Biochemist: The target is a carboxymuconolactone decarboxylase-like domain-containing protein from Burkholderiales. Where does the antibody Fv sit?

Structural biologist: On a largely helical surface with a few loops. All structures and binding effects here come from computation, not experiment.

Biochemist: The target sequence is: MKSDRYHAGISRLREIYGVVGENVIANLEEIAPDFAKYVAESFGDVYLREGLDLRARELSVVTALATLGSATPQLKVHLHGALSVGCTREEIVEIFMQLAFYAGVPVALNVLFAAKEVFRECDAVSQKATLDR

The starting Fv is: VH: EVQLQESGPSLVKPSQTLSLTCSVTGDSVIEGSWSWIRKFPGNKLEYMGYIDFLGETEYHPSLKSRISITRDTSKNQYYLQLNSVTTEDTATYYCARILKGYWGQGTSVTVSS VL: DIVLTQSPATLSVTPGDSVSLSCRASQSIYSVLHWYQQKSHESPRLLIKYTNYRASGIPSRFSGSGSGTDFTLSINSVETEDFGMYFCQQTEKQLRTFGGGTKLEIK

Modelled complex:
């Protein structure tokens, strides 16, 4: 049986990340159901709080993941999340350029190119929808 | 300043397709999720569906066979199509960016012969 | 399908009164219940999300409580701008169902 916290967490993930967010939890449930529960509940515990708006939260998360360097799949999920909550492509580029001063140019280049891939993915989806009309 | 504005016909005949446009300024339709909601006479609200940043859609099951939500990112617009309308589809239709709390003013559509 | 039943259908009060609006779900929606306000000729406005989180800019006189199937919107010291329709909405299931509404009107 799943808790109220779990359901709030799943609903919040869906609001921010849509299908991508739901798929992360669904895939975790197949291999690590207790951890999927932990992730969903913990996400809701933090992301429902009003102390920081979603824009600021997602900019902070993409910076943290970029600095780690080994979390590119999660970085891309959160880049989509950042765009979803209203961060602009320009803001994402600016914060990754800024990162060079604190984490080094190679890190900044890697995450700028990851952002470029995310932007290209968003543009490709848009182009396909237009052609299918 | 984010603004959403619905446009389309105010009168549609039964069995035809209702087509509505939501024009968005101050935000981009390629980001986030964009919804259609309608309010029936008698003040009942129905959530119809949304399109997300990947272009994936999710629809109310009762509408799934006849609804389509699409977008045109070059025009910064998204659209509602509702096929095979009946008088039961008479409503005020809203477009909305729910996560941010932005709604259009609504457009009144009557389905009548 | 989840049915949300709001009561009362109409609530007549004097400014300064405190009121409670009820929303009951036909099955558990845990805490995934939101409250909207809609005034005449306006679009809906989110008041409370996830049972008890006030949306940005919503006055502290609005609060929410409940869990499972029983939920309450409370308004302490109703003000003249508070009159209008109030809807609950669940998003636990993808249907995103709305309740039938409660009209808050001046006595």
């Amino acid at each position: 049986m799943k808790s109220d916290r779990y359901h709030a967490g799943i609903s919040r993930l869906r609001e921010i990340y849509g299908v991508v967010g739901e798929n992360v939890i669904a895939n975790l449930e197949e291999i690590a159901p207790d951890f999927a529960k932990y992730v969903a509940e913990s996400f809701g515990d933090v992301y429902l709080r009003e102390g920081l708006d979603l824009r600021a939260r997602e900019l902070s998360v993409v910076t943290a993941l970029a600095t780690l360097g080994s979390a590119t799949p999660q970085l891309k999920v959160h880049l989509h999340g950042a765009l979803s909550v209203g961060c602009t492509r320009e803001e994402i580029v600016e914060i990754f350029m800024q990162l060079a001063f604190y984490a080094g140019v190679p890190v900044a280049l890697n995450v700028l190119f990851a952002a470029k891939e995310v932007f290209r993915e968003c543009d490709a989806v848009s182009q396909k929808a237009t052609l299918d009309r | 300043e984010v603004q959403l504005q619905e446009s389309g016909p105010s009168l549609v005949k039964p069995s035809q397709t209702l087509s509505l446009t939501c024009s968005v300024t101050g935000d981009s339709v390629i980001e986030g999720s964009w919804s259609w909601i309608r309010k029936f006479p008698g003040n009942k609200l129905e959530y119809m569906g949304y399109i997300d940043f990947l272009g994936e859609t999710e629809y109310h099951p009762s509408l799934k066979s006849r609804i389509s939500i699409t977008r045109d990112t070059s025009k910064n617009q998204y659209y509602l199509q509702l096929n095979s309308v009946t008088t039961e589809d008479t409503a005020t239709y809203y477009c909305a960016r729910i996560l941010k709390g932005y709604w259009g003013q609504g457009t009144s559509v009557t389905v009548s012969s | 399908d989840i049915v949300l039943t709001q009561s009362p259908a109409t609530l007549s009060v004097t400014p300064g009164d405190s009121v409670s609006l009820s929303c009951r779900a036909s099955q558990s929606i845990y805490s995934v219940l939101h409250w909207y306000q809609q005034k005449s000729h306006e679009s809906p406005r989110l008041l409370i999300k996830y049972t008890n989180y006030r949306a940005s800019g919503i006055p502290s006189r609005f609060s929410g409580s409940g869990s499972g199937t029983d939920f309450t919107l409370s308004i302490n010291s109703v003000e003249t701008e508070d009159f209008g329709m109030y809807f609950c909405q669940q998003t636990e299931k993808q249907l995103r169902t709305f309740g039938g509404g409660t009209k808050l009107e001046i006595k």

Numbering is sequential along each chain. HC and LC mark the antibody's heavy and light chains; other residues are the target's.

In the first candidate, HC Glu31Tyr/Leu99Val, HC Glu31 starts against Leu83, and HC Leu99 against Glu15 and Leu54. Does predicted binding drop?

Structural biologist: Yes, it drops. No reliable pose emerges, so the cause is unclear.

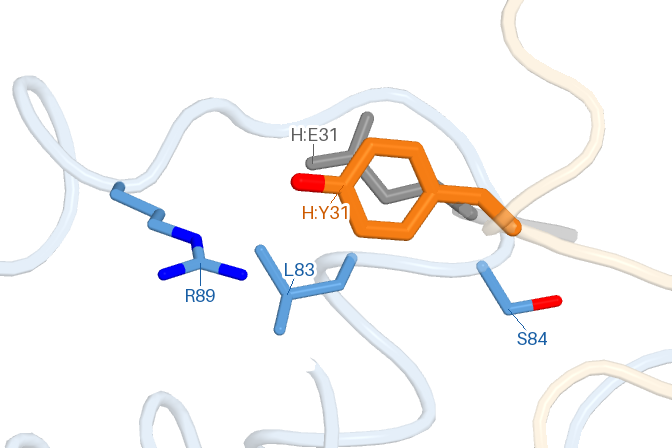
HC Glu31Tyr near Leu83, Ser84 and Arg89, with old side chains gray, new ones orange and target residues blue. The close-ups each come from a single predicted structure, whose polar contacts are dashed; the discussion ignores those that don't recur across predictions.

Biochemist: Does modelled binding survive HC Glu31Tyr alone, beside Leu83?

Structural biologist: No, it weakens sharply, and the pose is too uncertain to interpret.

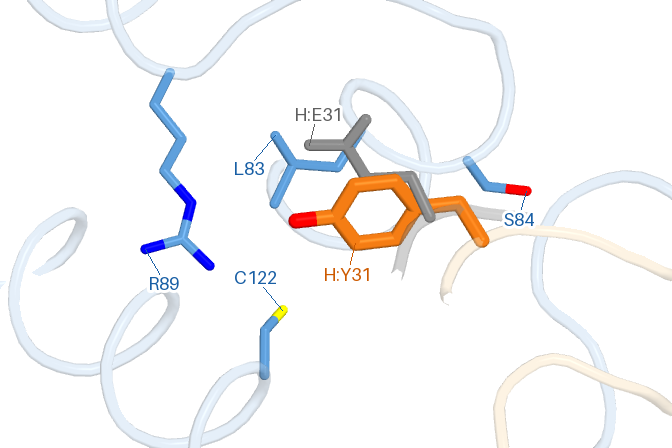
HC Glu31Tyr near Leu83, Ser84, Arg89 and Cys122.

Biochemist: HC Gly32 grazes Ser84, and HC Arg97 hydrogen-bonds to that residue's backbone. How is predicted binding affected by HC Gly32Ile/Arg97Lys?

Structural biologist: Negatively. Without a trustworthy pose, neither mutation can be singled out.

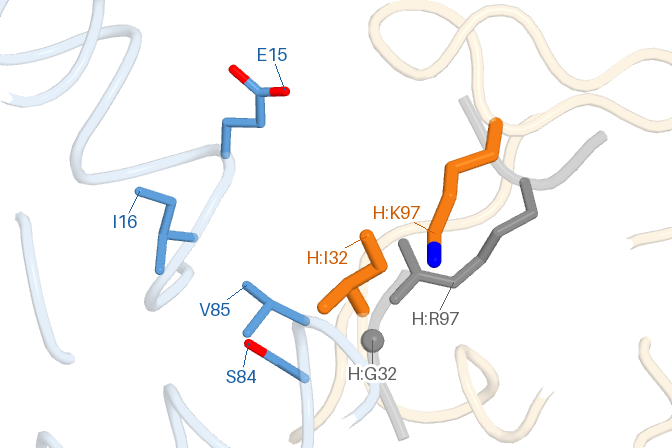
HC Gly32Ile/Arg97Lys near Glu15, Ile16, Ser84 and Val85.

Biochemist: Is HC Leu99Val alone, at the Glu15 and Leu54 contact, a poorer predicted binder than the incumbent?

Structural biologist: Yes, much poorer. The pose is again uncertain, though valine may be too short. The starting design stays.

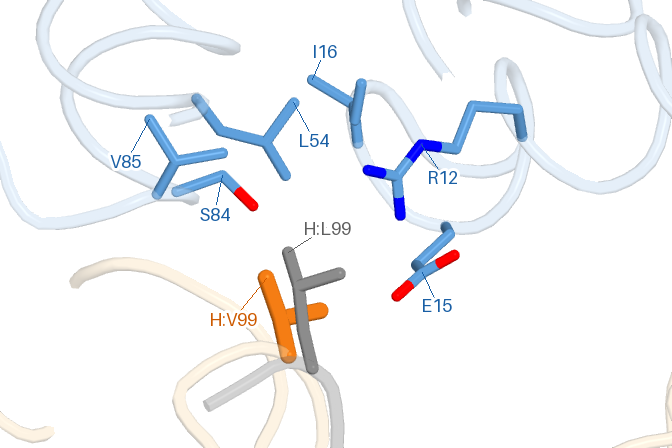
HC Leu99Val with Glu15, Leu54 and nearby target residues.

Biochemist: Judge HC Asp52Phe/LC Thr91Ile. HC Asp52 brushes Val19; LC Thr91 hydrogen-bonds to Ser11 and, through its backbone, Arg14. Does computed binding drop?

Structural biologist: No, it climbs, making this the incumbent. HC Phe52 packs against Tyr17 and Gly18. LC Ile91 keeps the backbone bond, but both it and LC Tyr50 lose their bonds to Ser11. Aromatic packing may outweigh those losses, though neither mutation is isolated.

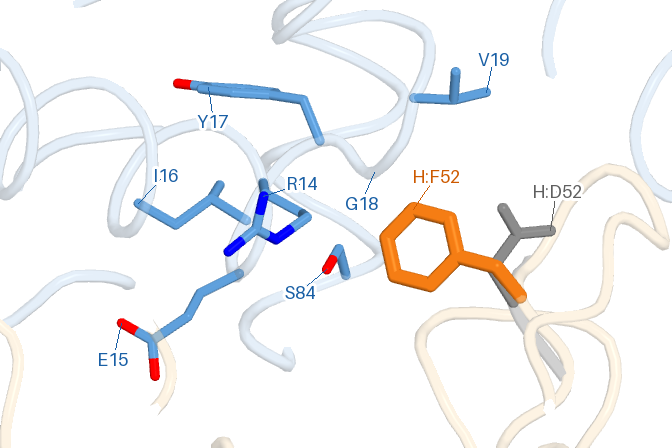
HC Asp52Phe with Tyr17, Gly18 and nearby target residues.

Biochemist: HC Lys100 rests on Gly86. Does predicted binding survive HC Lys100Tyr intact?

Structural biologist: Yes, and it improves, so this carries forward. The tyrosine packs on Val85 and hydrogen-bonds to its backbone. Offering both a ring and a polar group probably compensates for a lost salt bridge between HC Glu31 and Arg89.

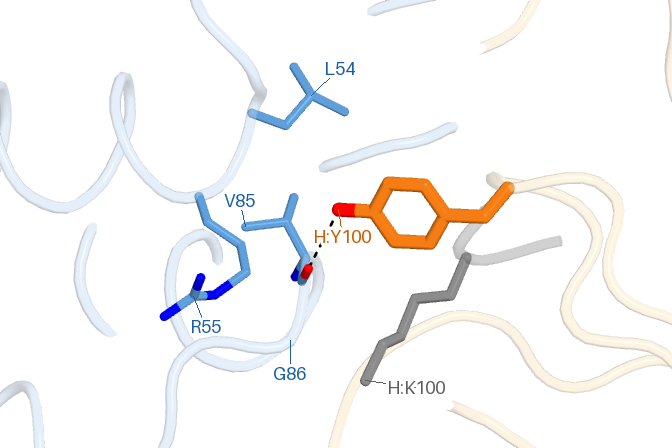
HC Lys100Tyr near Leu54, Arg55, Val85 and Gly86.

Biochemist: LC Tyr30 lies against Asp4 and His7, and LC Glu92 hydrogen-bonds to His7. What does LC Tyr30Trp/Glu92Ile do to modelled binding?

Structural biologist: It weakens it greatly. The tryptophan keeps the packing and bonds to His7, and HC Glu31 regains its salt bridge, but the isoleucine only skims His7, Ser11 and Arg14. Losing glutamate's hydrogen bond is a plausible cause, although the bulkier ring could contribute.

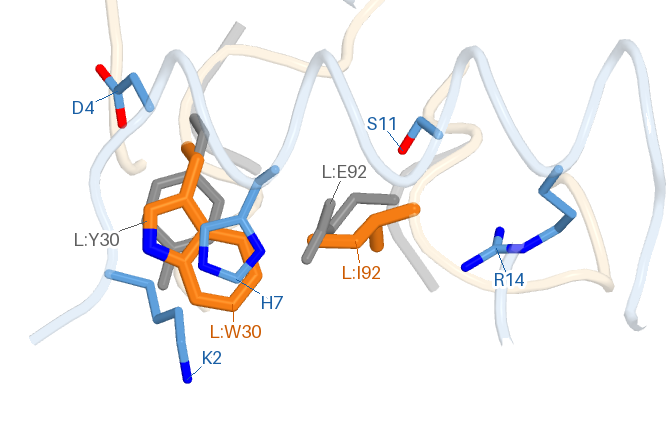
LC Tyr30Trp/Glu92Ile near Asp4, His7, Ser11 and Arg14.

Biochemist: HC Glu31 now bonds to His80 and touches Leu83 and Cys122, while HC Phe53 contacts Tyr17, Val20, His80 and Ser84. Is HC Glu31Tyr/Phe53Gln a poorer predicted binder than the incumbent?

Structural biologist: No, a better one, and it takes over. HC Tyr31 packs on Leu83, Arg89 and Cys122 and hydrogen-bonds to Arg89. HC Gln53 bonds to His80's side chain and the backbones of His80 and Ser84, which a phenyl ring cannot do. HC Ile30 and HC Leu54 also gain packing. Since this tyrosine hurt the starting design, its value may depend on the glutamine or the earlier mutations.

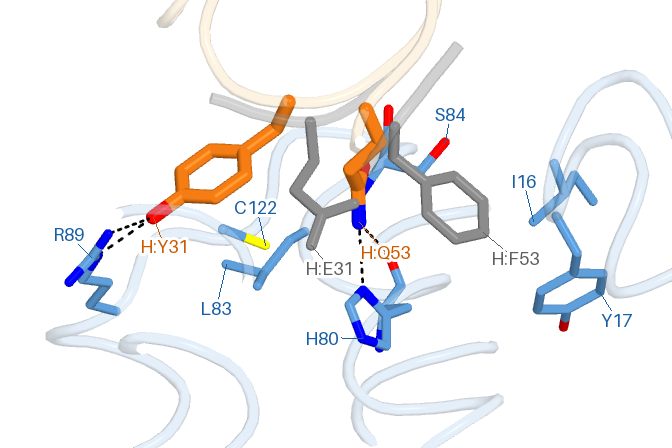
HC Glu31Tyr/Phe53Gln with His80, Leu83, Ser84, Arg89 and Cys122.

Biochemist: Judge HC Ile30Glu/Ser33Gln. HC Ile30 sits on Cys122 and Ser126; HC Ser33 has no lasting contact. Does predicted binding drop?

Structural biologist: No, it holds steady, and the incumbent stays. The glutamine bonds to Arg14's backbone. The glutamate pairs with Arg89 but gives up the packing and approaches negatively charged Asp123, so gains and costs may cancel.

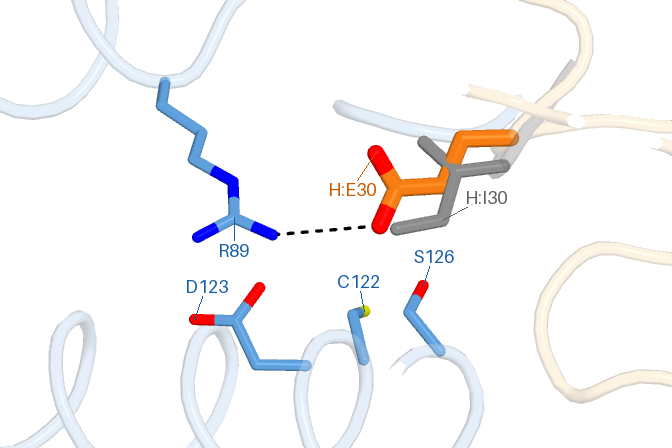
HC Ile30Glu near Arg89, Cys122, Asp123 and Ser126.

Biochemist: In this incumbent, HC Leu99 touches Glu15, Leu54 and Val85. Does computed binding survive HC Leu99Val here?

Structural biologist: No, it weakens. Valine retains only Glu15, and LC Tyr50 stops packing on that residue. One carbon shorter, valine apparently cannot reach the hydrophobic pair.

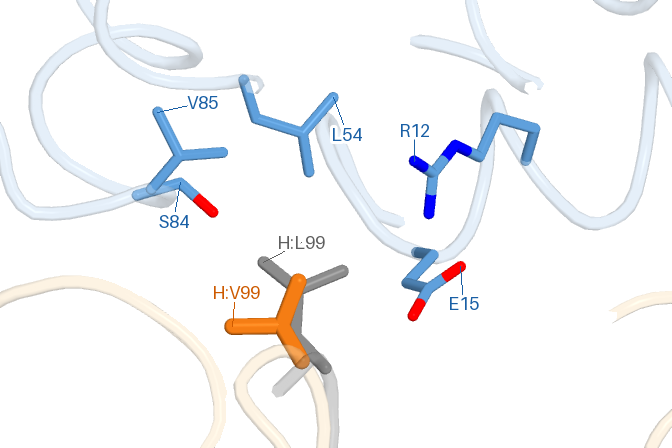
HC Leu99Val near Arg12, Glu15, Leu54, Ser84 and Val85.

Biochemist: HC Leu54 nestles against His80, Glu121, Cys122 and Val125, and LC Tyr30 against Asp4 and His7. How is predicted binding affected by HC Leu54Ser/LC Tyr30Ile?

Structural biologist: Negatively. The serine just grazes Val125, and the isoleucine Asp4. HC Phe52 and HC Glu56 gain contacts, but hydrogen bonds to His80, Asp4 and His7 disappear elsewhere. Both smaller side chains probably leave surface uncovered, so either could be responsible.

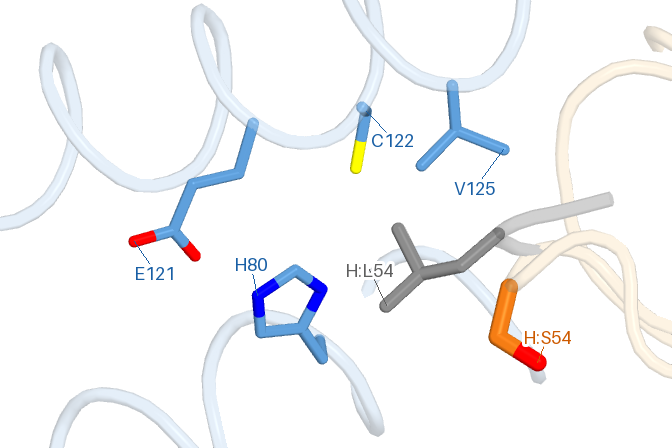
HC Leu54Ser near His80, Glu121, Cys122 and Val125.

Biochemist: HC Gly32 makes only glancing contact with Ser84. Is HC Gly32Ala a poorer modelled binder than the incumbent?

Structural biologist: Yes, poorer. Alanine packs on Ser84, while HC Gln53 loses its packing and backbone bond there. Despite gains at His80 and Arg14, even a methyl seems to crowd the glutamine.

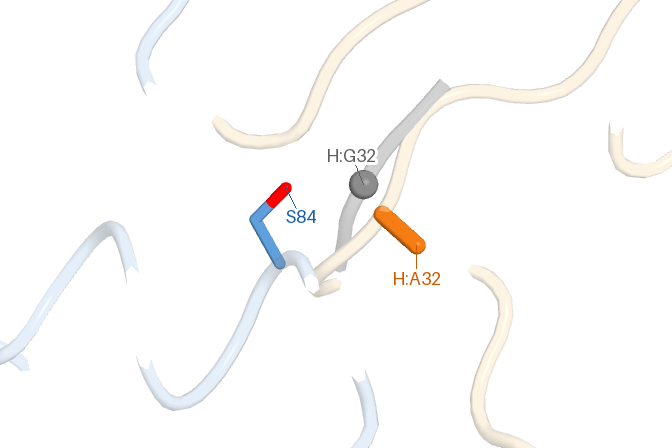
HC Gly32Ala beside Ser84.

Biochemist: Judge HC Ser33Gln alone, where serine has no stable partner. Does predicted binding drop?

Structural biologist: No, it holds steady, and the mutation is not kept. Glutamine finds no lasting partner either, and HC Leu54 slips off Glu121. This position seems to contribute little.

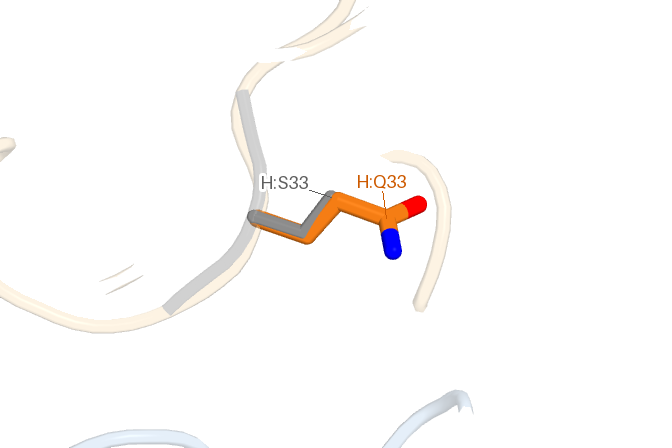
HC Ser33Gln, with no target residue close enough to draw.

Biochemist: HC Leu99 spans Glu15, Leu54 and Val85, and LC Glu92 packs against and bonds to His7. Does expected binding survive HC Leu99Val/LC Glu92Asp intact?

Structural biologist: No, it weakens. Valine again keeps only Glu15, while aspartate leaves His7 and merely brushes Arg14. Both appear too short, but valine alone already hurts, so aspartate's share is uncertain.

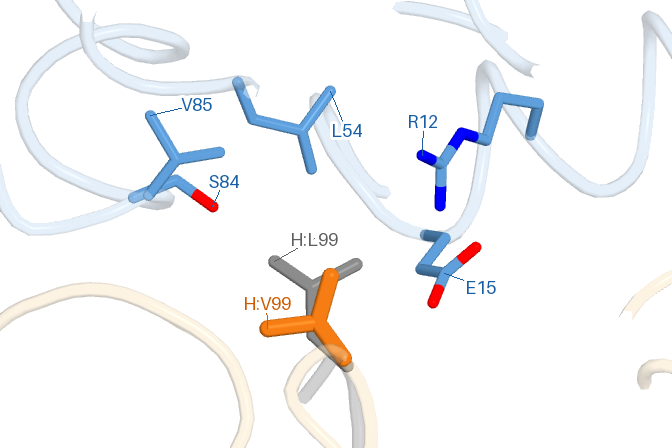
HC Leu99Val with Glu15, Leu54, Val85 and nearby target residues.

Biochemist: Which design is best overall?

Structural biologist: The one carrying HC Glu31Tyr/Asp52Phe/Phe53Gln/Lys100Tyr and LC Thr91Ile. It is predicted to bind far better than the start, with a confidently modelled interface.

Its sequence is: VH: EVQLQESGPSLVKPSQTLSLTCSVTGDSVIYGSWSWIRKFPGNKLEYMGYIFQLGETEYHPSLKSRISITRDTSKNQYYLQLNSVTTEDTATYYCARILYGYWGQGTSVTVSS VL: DIVLTQSPATLSVTPGDSVSLSCRASQSIYSVLHWYQQKSHESPRLLIKYTNYRASGIPSRFSGSGSGTDFTLSINSVETEDFGMYFCQQIEKQLRTFGGGTKLEIK

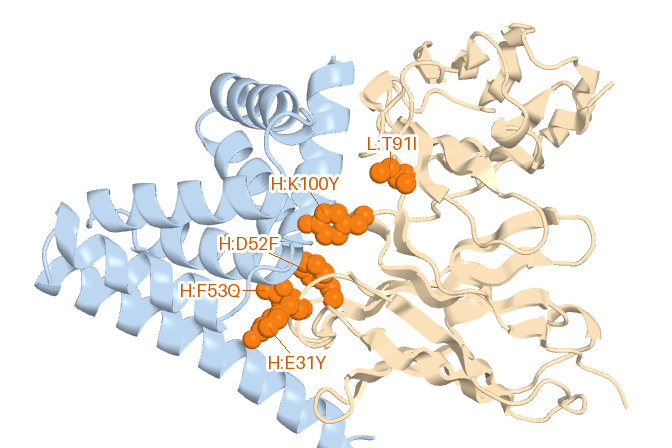
The final complex, with the target pale blue, the binder pale orange and the changed side chains as orange spheres.

Biochemist: What does this target want from a binder?

Structural biologist: The predictions favor aromatic rings at HC 52 against Tyr17 and Gly18, and at HC 100, where tyrosine also bonds to Val85's backbone. They favor HC Tyr31 beside Leu83 and Arg89 when accompanied by polar HC Gln53 at His80 and Ser84. Leucine's reach suits HC 99, against Leu54 and Val85, and probably HC 54, against Cys122 and Val125.

The best model also keeps HC Arg97 bonded to Ser84's backbone, LC Tyr50 along the helix bearing Ser11 and Glu15, and LC Tyr30 and LC Glu92 on His7. The predictions argue against shortening the side chains that carry these packing contacts, removing the hydrogen bond from LC 92, or adding bulk at HC Gly32.